The target is a GYD domain-containing protein from Alphaproteobacteria.

Target sequence: MIVRFRYGSTNLNRLFELEDNIEAAIKAAHAGEFDGDEIATDGSDGFLYMFGPSADRLFEVVIPVLKTVDFMRGAEVTRKYGPMGKEVQETTTVLPDK

Starting binder: GEKELIKETKKFIKKFVKKKAKESPEEISYEEFRLEVASALLKSFGIKDSKEKRKVKHILYNIFYAYFPELRSEPSFTYSNVLKLAKKI

Modelled complex:
């Protein structure tokens, strides 16, 4: 699962706190693993990477955590259905702006 | 400091990719590439603390964002493809 977002800040503390919470939620639910981020230096673009045996289960676990912060408003969450490293079916859900 | 860690991480990427390009002709995904390099980097640097792992992976992946944007959009690629791009680092 891949989350694309605009962080909008150069201070990474809030991002790292969110990542800690995502990783903890995934681990507690046994839903997969959190990989990490990719973020532009100015915060204008960013990605979170994670994977698990069920894309829908990972989505159910992670979406509530994403909704706890304002910088994930309008984020694009892409679920990939199939083996990592292969061309697979995917769906994208856009988080609310509010 | 962070500048020195960035410099050492860039050196590691170049060395690792050069080695893999000789050993592994197979196609991989961007997600597999991220995991393989991160695992090897953390082992090579002897990093076991979870906070240090996150900091080092963040540095690694920011280098990927800056120098490997072409790979992120590819369904698959080889380490030989990566090696050509890694020369810019």

Every structure here is computed, and every change in binding is a model's prediction about the interface, not a measurement.

Q: In what direction, if any, would R54E/F64Q move binding to the target?

A: Downward, by prediction, so the starting design remains the current lead. Both replacements are in the binder's third helix, where R54 forms salt bridges with the target's E19, D20 and E23, and F64 only grazes the target's E38. The variant has no reliable placement. A glutamate facing three acids is the likely trouble, though this step cannot separate it from F64Q.

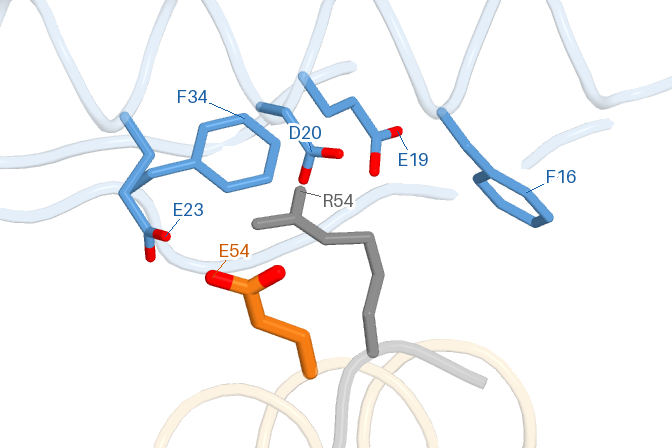
R54E beside the target's E19, D20 and E23, with the old side chain gray, the new one orange and target residues blue. Dashes in these pictures mark polar contacts in a single prediction; only those that persist from model to model count as bonds in the text.

Q: Could you say whether Y30F/R34D is a favourable change for binding?

A: No, it is predicted to be strongly unfavourable. In the binder's second helix, Y30 hydrogen-bonds to the target's E38, while R34 pairs with D35 and E38 on the target's strands. The replacements remove a hydroxyl and reverse a charge beside those acids. Either could explain why the model cannot settle on a complex.

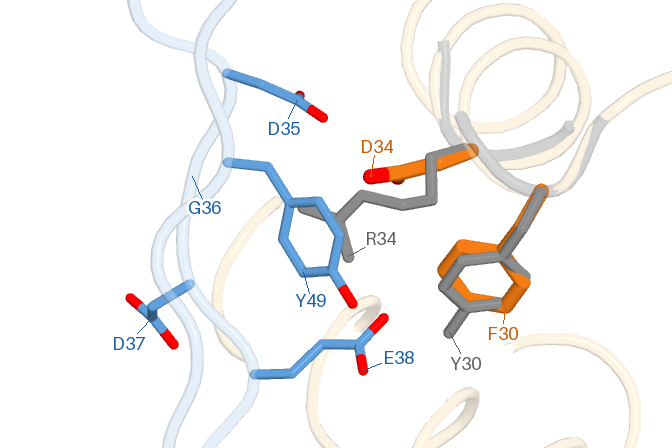
Y30F/R34D laid onto the earlier pose, near the target's D35, E38 and Y49.

Q: Does the Y30M/R54W variant still hold onto the target as well as before?

A: Yes, about as well in the model, and the lead is unchanged. The binder's M30 makes no steady contact, but W54 spreads across the target's F16, E19, E23, F34 and G36 and hydrogen-bonds to D20. The binder's K53 picks up a salt bridge to the target's E23, while the one from binder E31 to target K80 disappears. The gains seem to offset the losses.

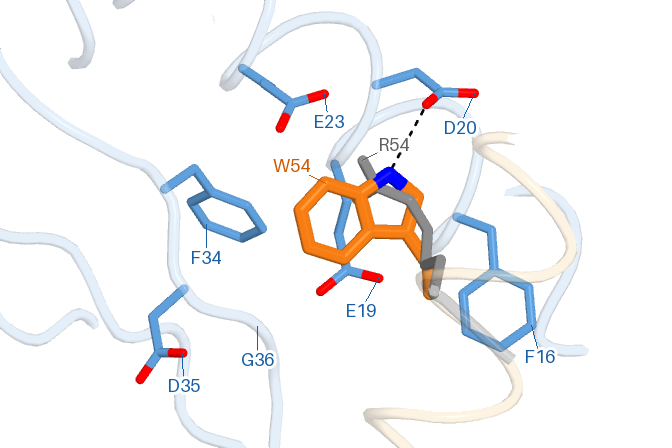
R54W among the target's F16, E19, D20, E23 and F34.

Q: What does E31W do to the interaction with the target?

A: It is expected to loosen it. E31, in the binder's second helix, forms a salt bridge with the target's K80. Tryptophan trades that for contact with the target's D35, Y49, M50 and F51, while the binder's neighbouring Y30, E32 and L35 each give up a contact. The big ring probably crowds them, and its extra surface does not appear to repay the lost charge pair.

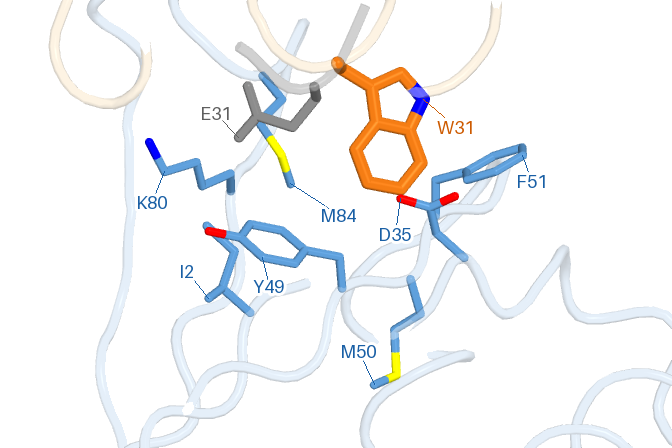
E31W with the target's Y49, F51, K80 and M84.

Q: Which way, if any, would H58V/Y61R move binding?

A: Sharply downward, the model predicts, with no convincing complex. In the binder's third helix, H58 rests against the target's L12 and F16 and hydrogen-bonds to D37. The binder's Y61 covers the target's D35 and G36, hydrogen-bonding to D35. Valine cannot make histidine's bond, and flexible arginine may be a poor stand-in for a ring lying over glycine.

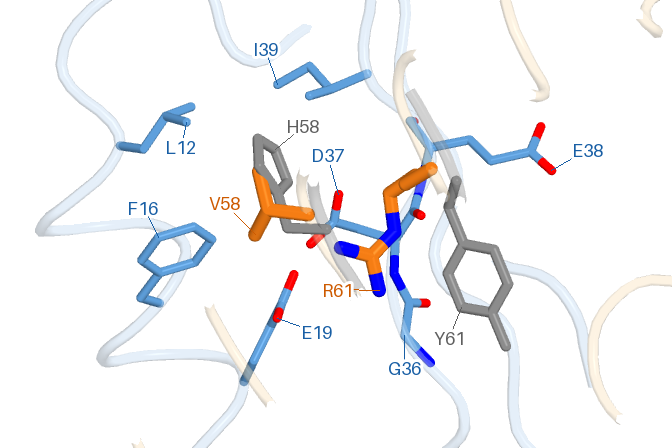
H58V/Y61R laid onto the earlier pose, near the target's L12, F16, G36 and D37.

Q: Is S29H a favourable change for binding the target?

A: It is predicted to be neutral, and is not kept. S29 sits in a binder loop against the target's G85. Histidine adds contact with the target's M84 and a hydrogen bond to the G85 backbone. This edge evidently has room for a larger residue, but the new contacts bring no clear benefit.

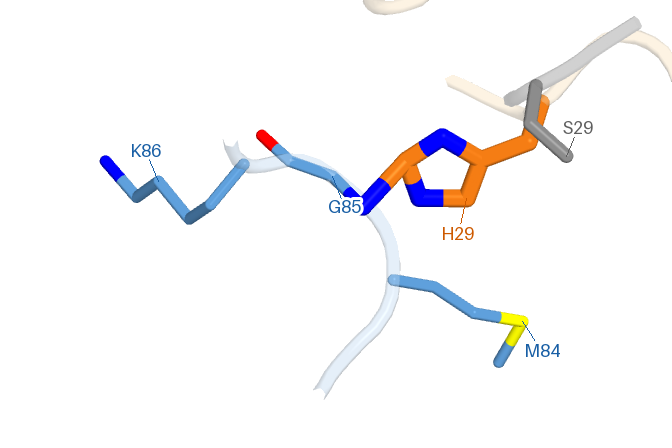
S29H beside the target's M84, G85 and K86.

Q: Does the G1S/L35I variant hold onto the target as well as before?

A: Yes, and even better by prediction, so it becomes the current lead. The binder's first residue has no steady target contact in either form. In its second helix, L35 touches the target's D35, F51 and M84, whereas I35 keeps only M84. Elsewhere, the binder's K51 gains a salt bridge to target D20 and its R54 reaches target F34, though its R34 lets go of target E38. The branched isoleucine may let the helices settle differently, but neither replacement is tested alone.

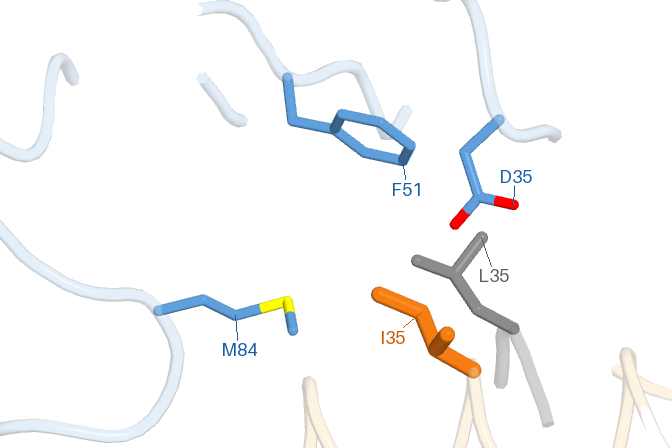
L35I with the target's D35, F51 and M84.

Q: What does E32M/Y61R do to the interaction?

A: It loosens it greatly in the model, leaving no dependable pose. In the current lead, the binder's E32 touches the target's G85, and its Y61 lies along the target's strand from D35 to E38. Both pairs containing Y61R fare badly, which suggests that a flat ring suits this stretch better than a positive charge, despite the surrounding acids.

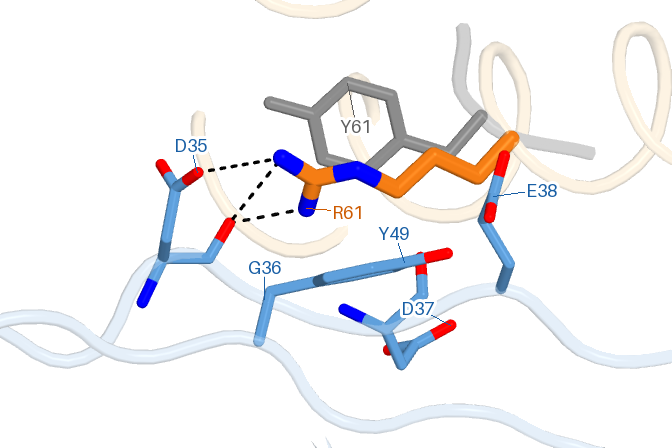
Y61R over the target's D35, G36, D37 and E38.

Q: In what direction would S50Y/R54Y move binding?

A: Far downward, by prediction, and the binder's placement becomes uncertain. S50, in the binder's third helix, just brushes the target's E23, while R54 pairs with the target's D20 and E23. Tyrosines remove that charge and add bulk. Since tryptophan is tolerated at 54 in an earlier pair, lost charge may not be the whole story, and crowding at 50 could contribute.

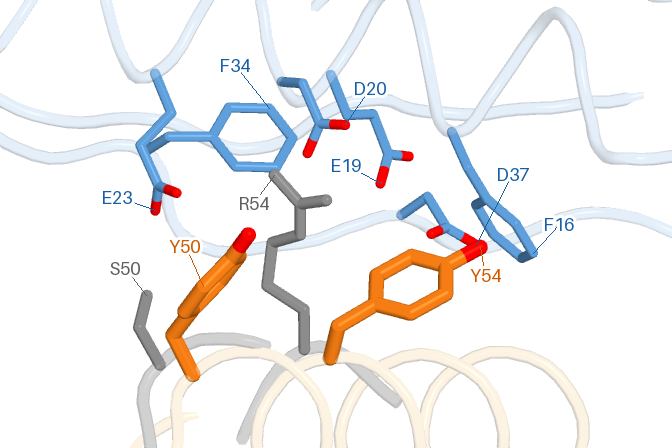
S50Y/R54Y laid onto the earlier pose, near the target's E19, D20 and E23.

Q: Would R34A/R72F be a favourable change?

A: No, the prediction is very unfavourable, with no trustworthy complex. The binder's R34 forms a salt bridge with the target's D35 and leans on Y49. R72, in the binder's third helix, does the same with the target's E38 and F47. Phenylalanine might still meet an aromatic neighbour, but neither new residue can pair with an acid.

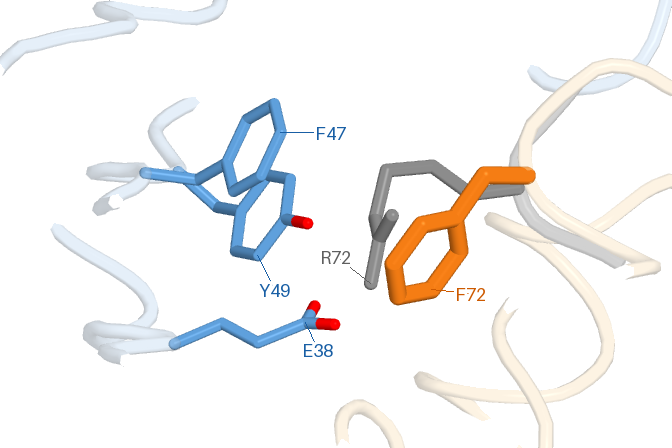
R72F laid onto the earlier pose, near the target's E38, F47 and Y49.

Q: Does S29K/K57D still hold onto the target as well?

A: No, it is modelled to hold on much less well and finds no clear position. K57, in the binder's third helix, grips the target's D35 through both a salt bridge and a backbone hydrogen bond. Aspartate would be shorter and repelled. That seems the likelier cause, as the binder's position 29 accepts histidine, although lysine there could matter too.

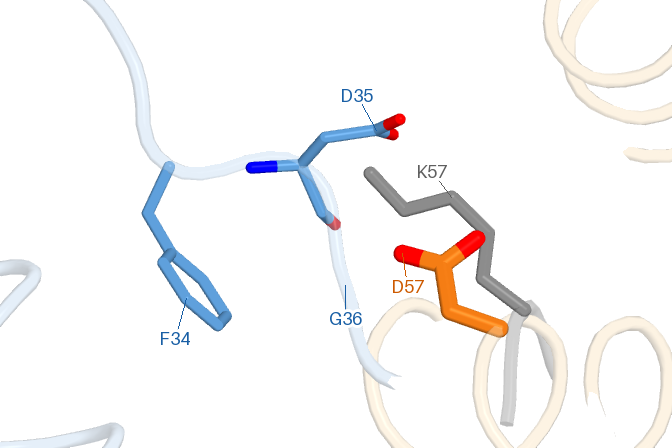
K57D laid onto the earlier pose, near the target's F34, D35 and G36.

Q: What does R34S/R54E do to the interaction?

A: It is predicted to loosen it severely, and no stable arrangement emerges. The binder's S34 is too short to replace arginine's reach to the target's D35, and its E54 faces the target's D20 and E23. Two separate acidic patches lose their partners at once, which plausibly explains the size of the drop.

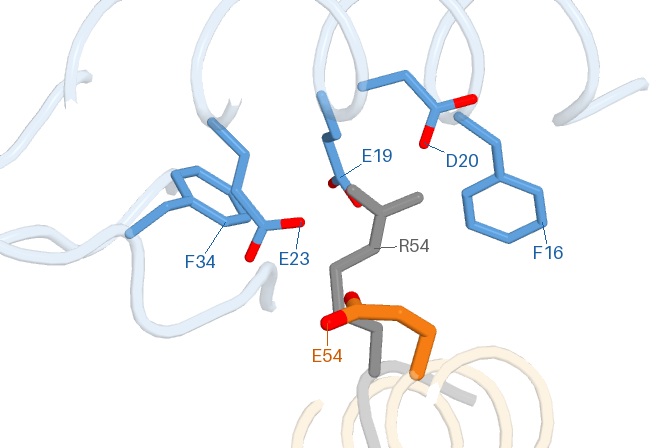
R54E laid onto the earlier pose, near the target's E19, D20 and E23.

Q: Which way would Y30Q move binding to the target?

A: Downward, according to the model. The binder's Y30 hydrogen-bonds to the target's E38, whereas glutamine only skims E38 and Y49. The binder's N62 gains a bond to target D37, but its R34 loses target D35 and its Y65 loses target D45. Tyrosine may help seat this side of the interface, though the neutral Y30M/R54W pair suggests its loss can be offset.

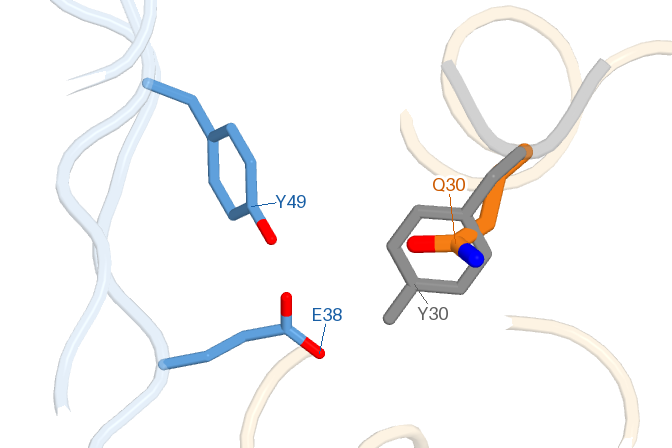
Y30Q beside the target's E38 and Y49.

Q: Could you say whether R54E/H58F is favourable?

A: No, it is predicted to be highly unfavourable, and the docking is unresolved. The binder's E54 again confronts the acids on the target's helix. Its F58 could plausibly lie against the target's F16, but cannot make histidine's hydrogen bond to D37. The blame cannot be divided between them.

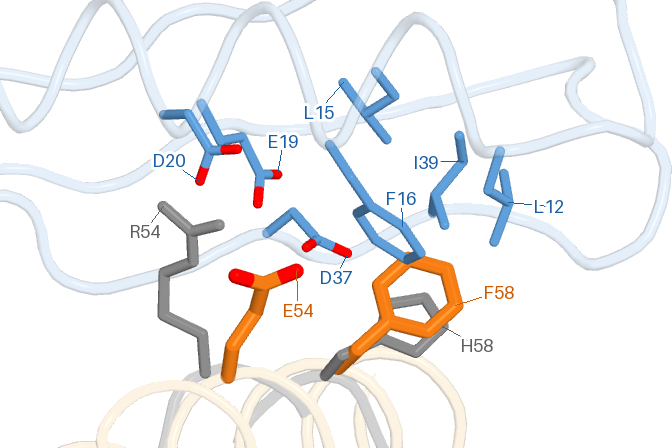
R54E/H58F laid onto the earlier pose, near the target's F16, E19, D20 and D37.

Q: Does the E31D/A38S variant hold on as well as before?

A: Yes, and far better by prediction, making it the current lead. Both replacements are in the binder's second helix. D31 keeps the salt bridge to the target's K80 while dropping contact with M84, and position 38 has no steady target contact before or after. The binder's E32 now pairs with target K86, and its S29 and R54 bond to the backbones of target G85 and F16. Its K57 and Y61 lose hydrogen bonds to target D35. The shorter acid may draw the binder toward the target's loop, though A38S could share the credit.

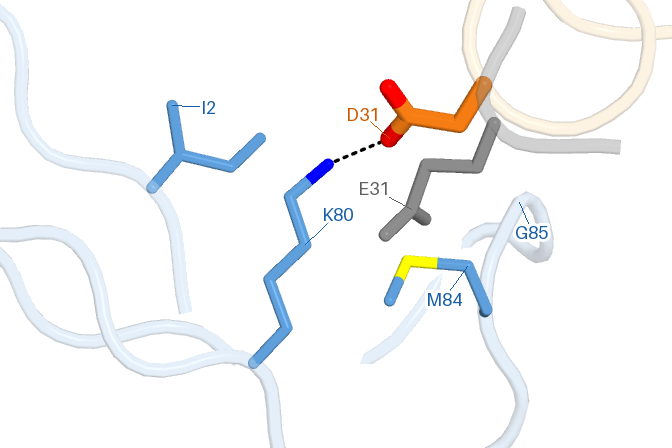
E31D with the target's K80, M84 and G85.

Q: What does R72L do to the interaction?

A: It is expected to loosen it a great deal. In the current lead, the binder's R72 forms a salt bridge with the target's E38, lies against F47 and hydrogen-bonds to Y49. Leucine scarcely reaches E38 and Y49, and the newly gained bonds to the target's G85, K86 and F16 vanish too. Arginine's length and charge appear to steady the whole pose.

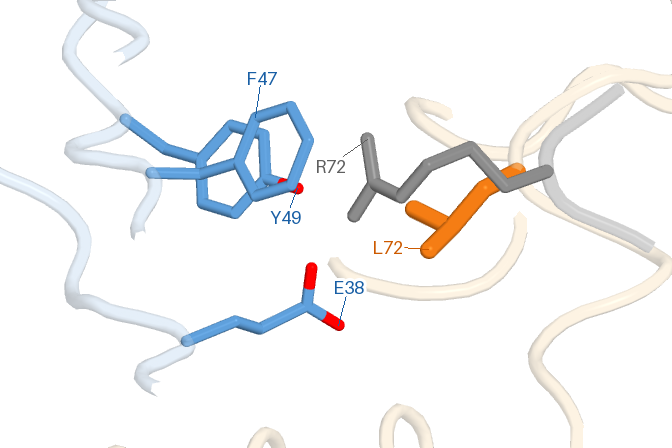
R72L near the target's E38, F47 and Y49.

Q: In what direction would R34G/S50G move binding?

A: Steeply downward in the prediction, with no credible pose. The binder's G34 has no side chain to meet the target's D35 and Y49, while its position 50 has only a faint contact with target E23 to lose. Glycine also tends to destabilise helices, so the binder's own shape may suffer.

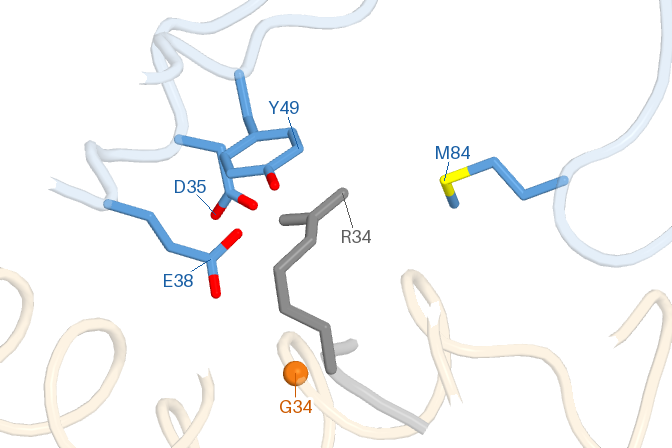
R34G near the target's D35, E38 and Y49.

Q: Is N62A a favourable change for binding?

A: Yes, it is predicted to be favourable, and the variant becomes the current lead. Position 62, in the binder's third helix, hardly meets the target's I39 as either residue, so the contacts do not explain the gain. Alanine favours helices more than asparagine does, and may steady the stretch carrying the binder's H58, Y61 and Y65.

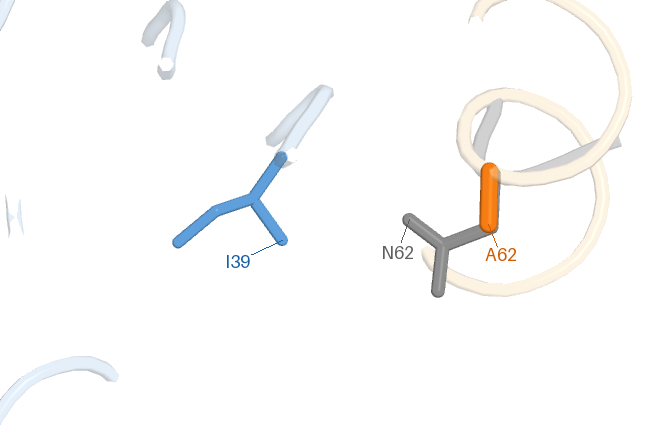
N62A beside the target's I39.

Q: Does the H58N variant still hold onto the target as well?

A: No, it is predicted to hold on far less well, and the model cannot place it with confidence. The binder's H58 fits against the target's F16 and D37 and hydrogen-bonds to D37. Asparagine is polar, but shorter and ringless. Together with the valine and phenylalanine pairs, this suggests the site needs both a ring and a well-placed hydrogen bond.

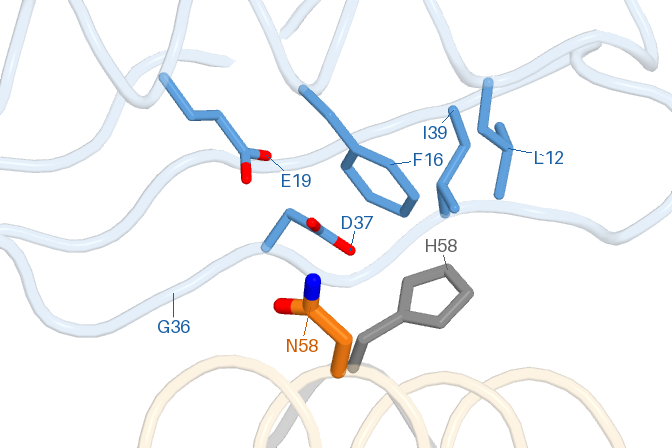
H58N near the target's F16 and D37.

The best design overall carries G1S/E31D/L35I/A38S/N62A. Its modelled interface is confident, and it is predicted to bind far better than the start.

Final binder: SEKELIKETKKFIKKFVKKKAKESPEEISYDEFRIEVSSALLKSFGIKDSKEKRKVKHILYAIFYAYFPELRSEPSFTYSNVLKLAKKI

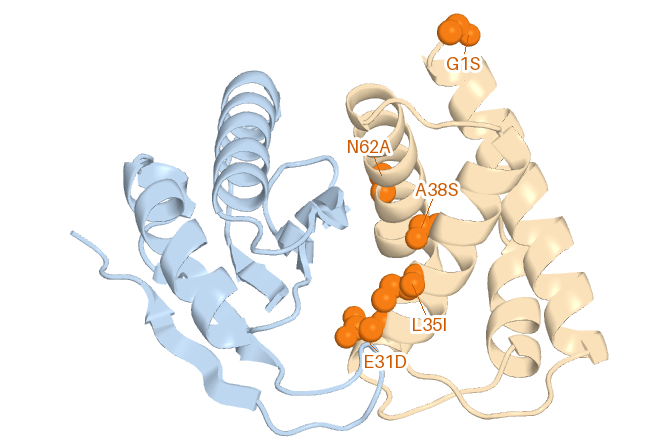
The whole final complex, with the target pale blue, the binder pale orange and side chains that differ from the start as orange spheres.

The predictions favour a binder that meets this target's acids with long basic residues and hydrogen-bonding rings. Single replacements make the clearest case for three binder residues: R72 against the target's E38, F47 and Y49, H58 between its F16 and D37, and Y30 bonded to its E38. Paired replacements also support the binder's R34 and K57 at target D35, its Y61 over the target's strand, and its R54 at target E19, D20 and E23, where tryptophan is tolerated in one pair. The binder's Y65 bonds to target D45 but is never varied.

Near the target's K80 and K86 the charge preference reverses, and the model favours acids at binder positions 31 and 32. The best design also has isoleucine at 35 against the target's M84, and alanine at 62. The predictions argue against putting acids opposite the target's acidic patches, crowding position 31, or stripping the anchoring arginines and rings down to small side chains.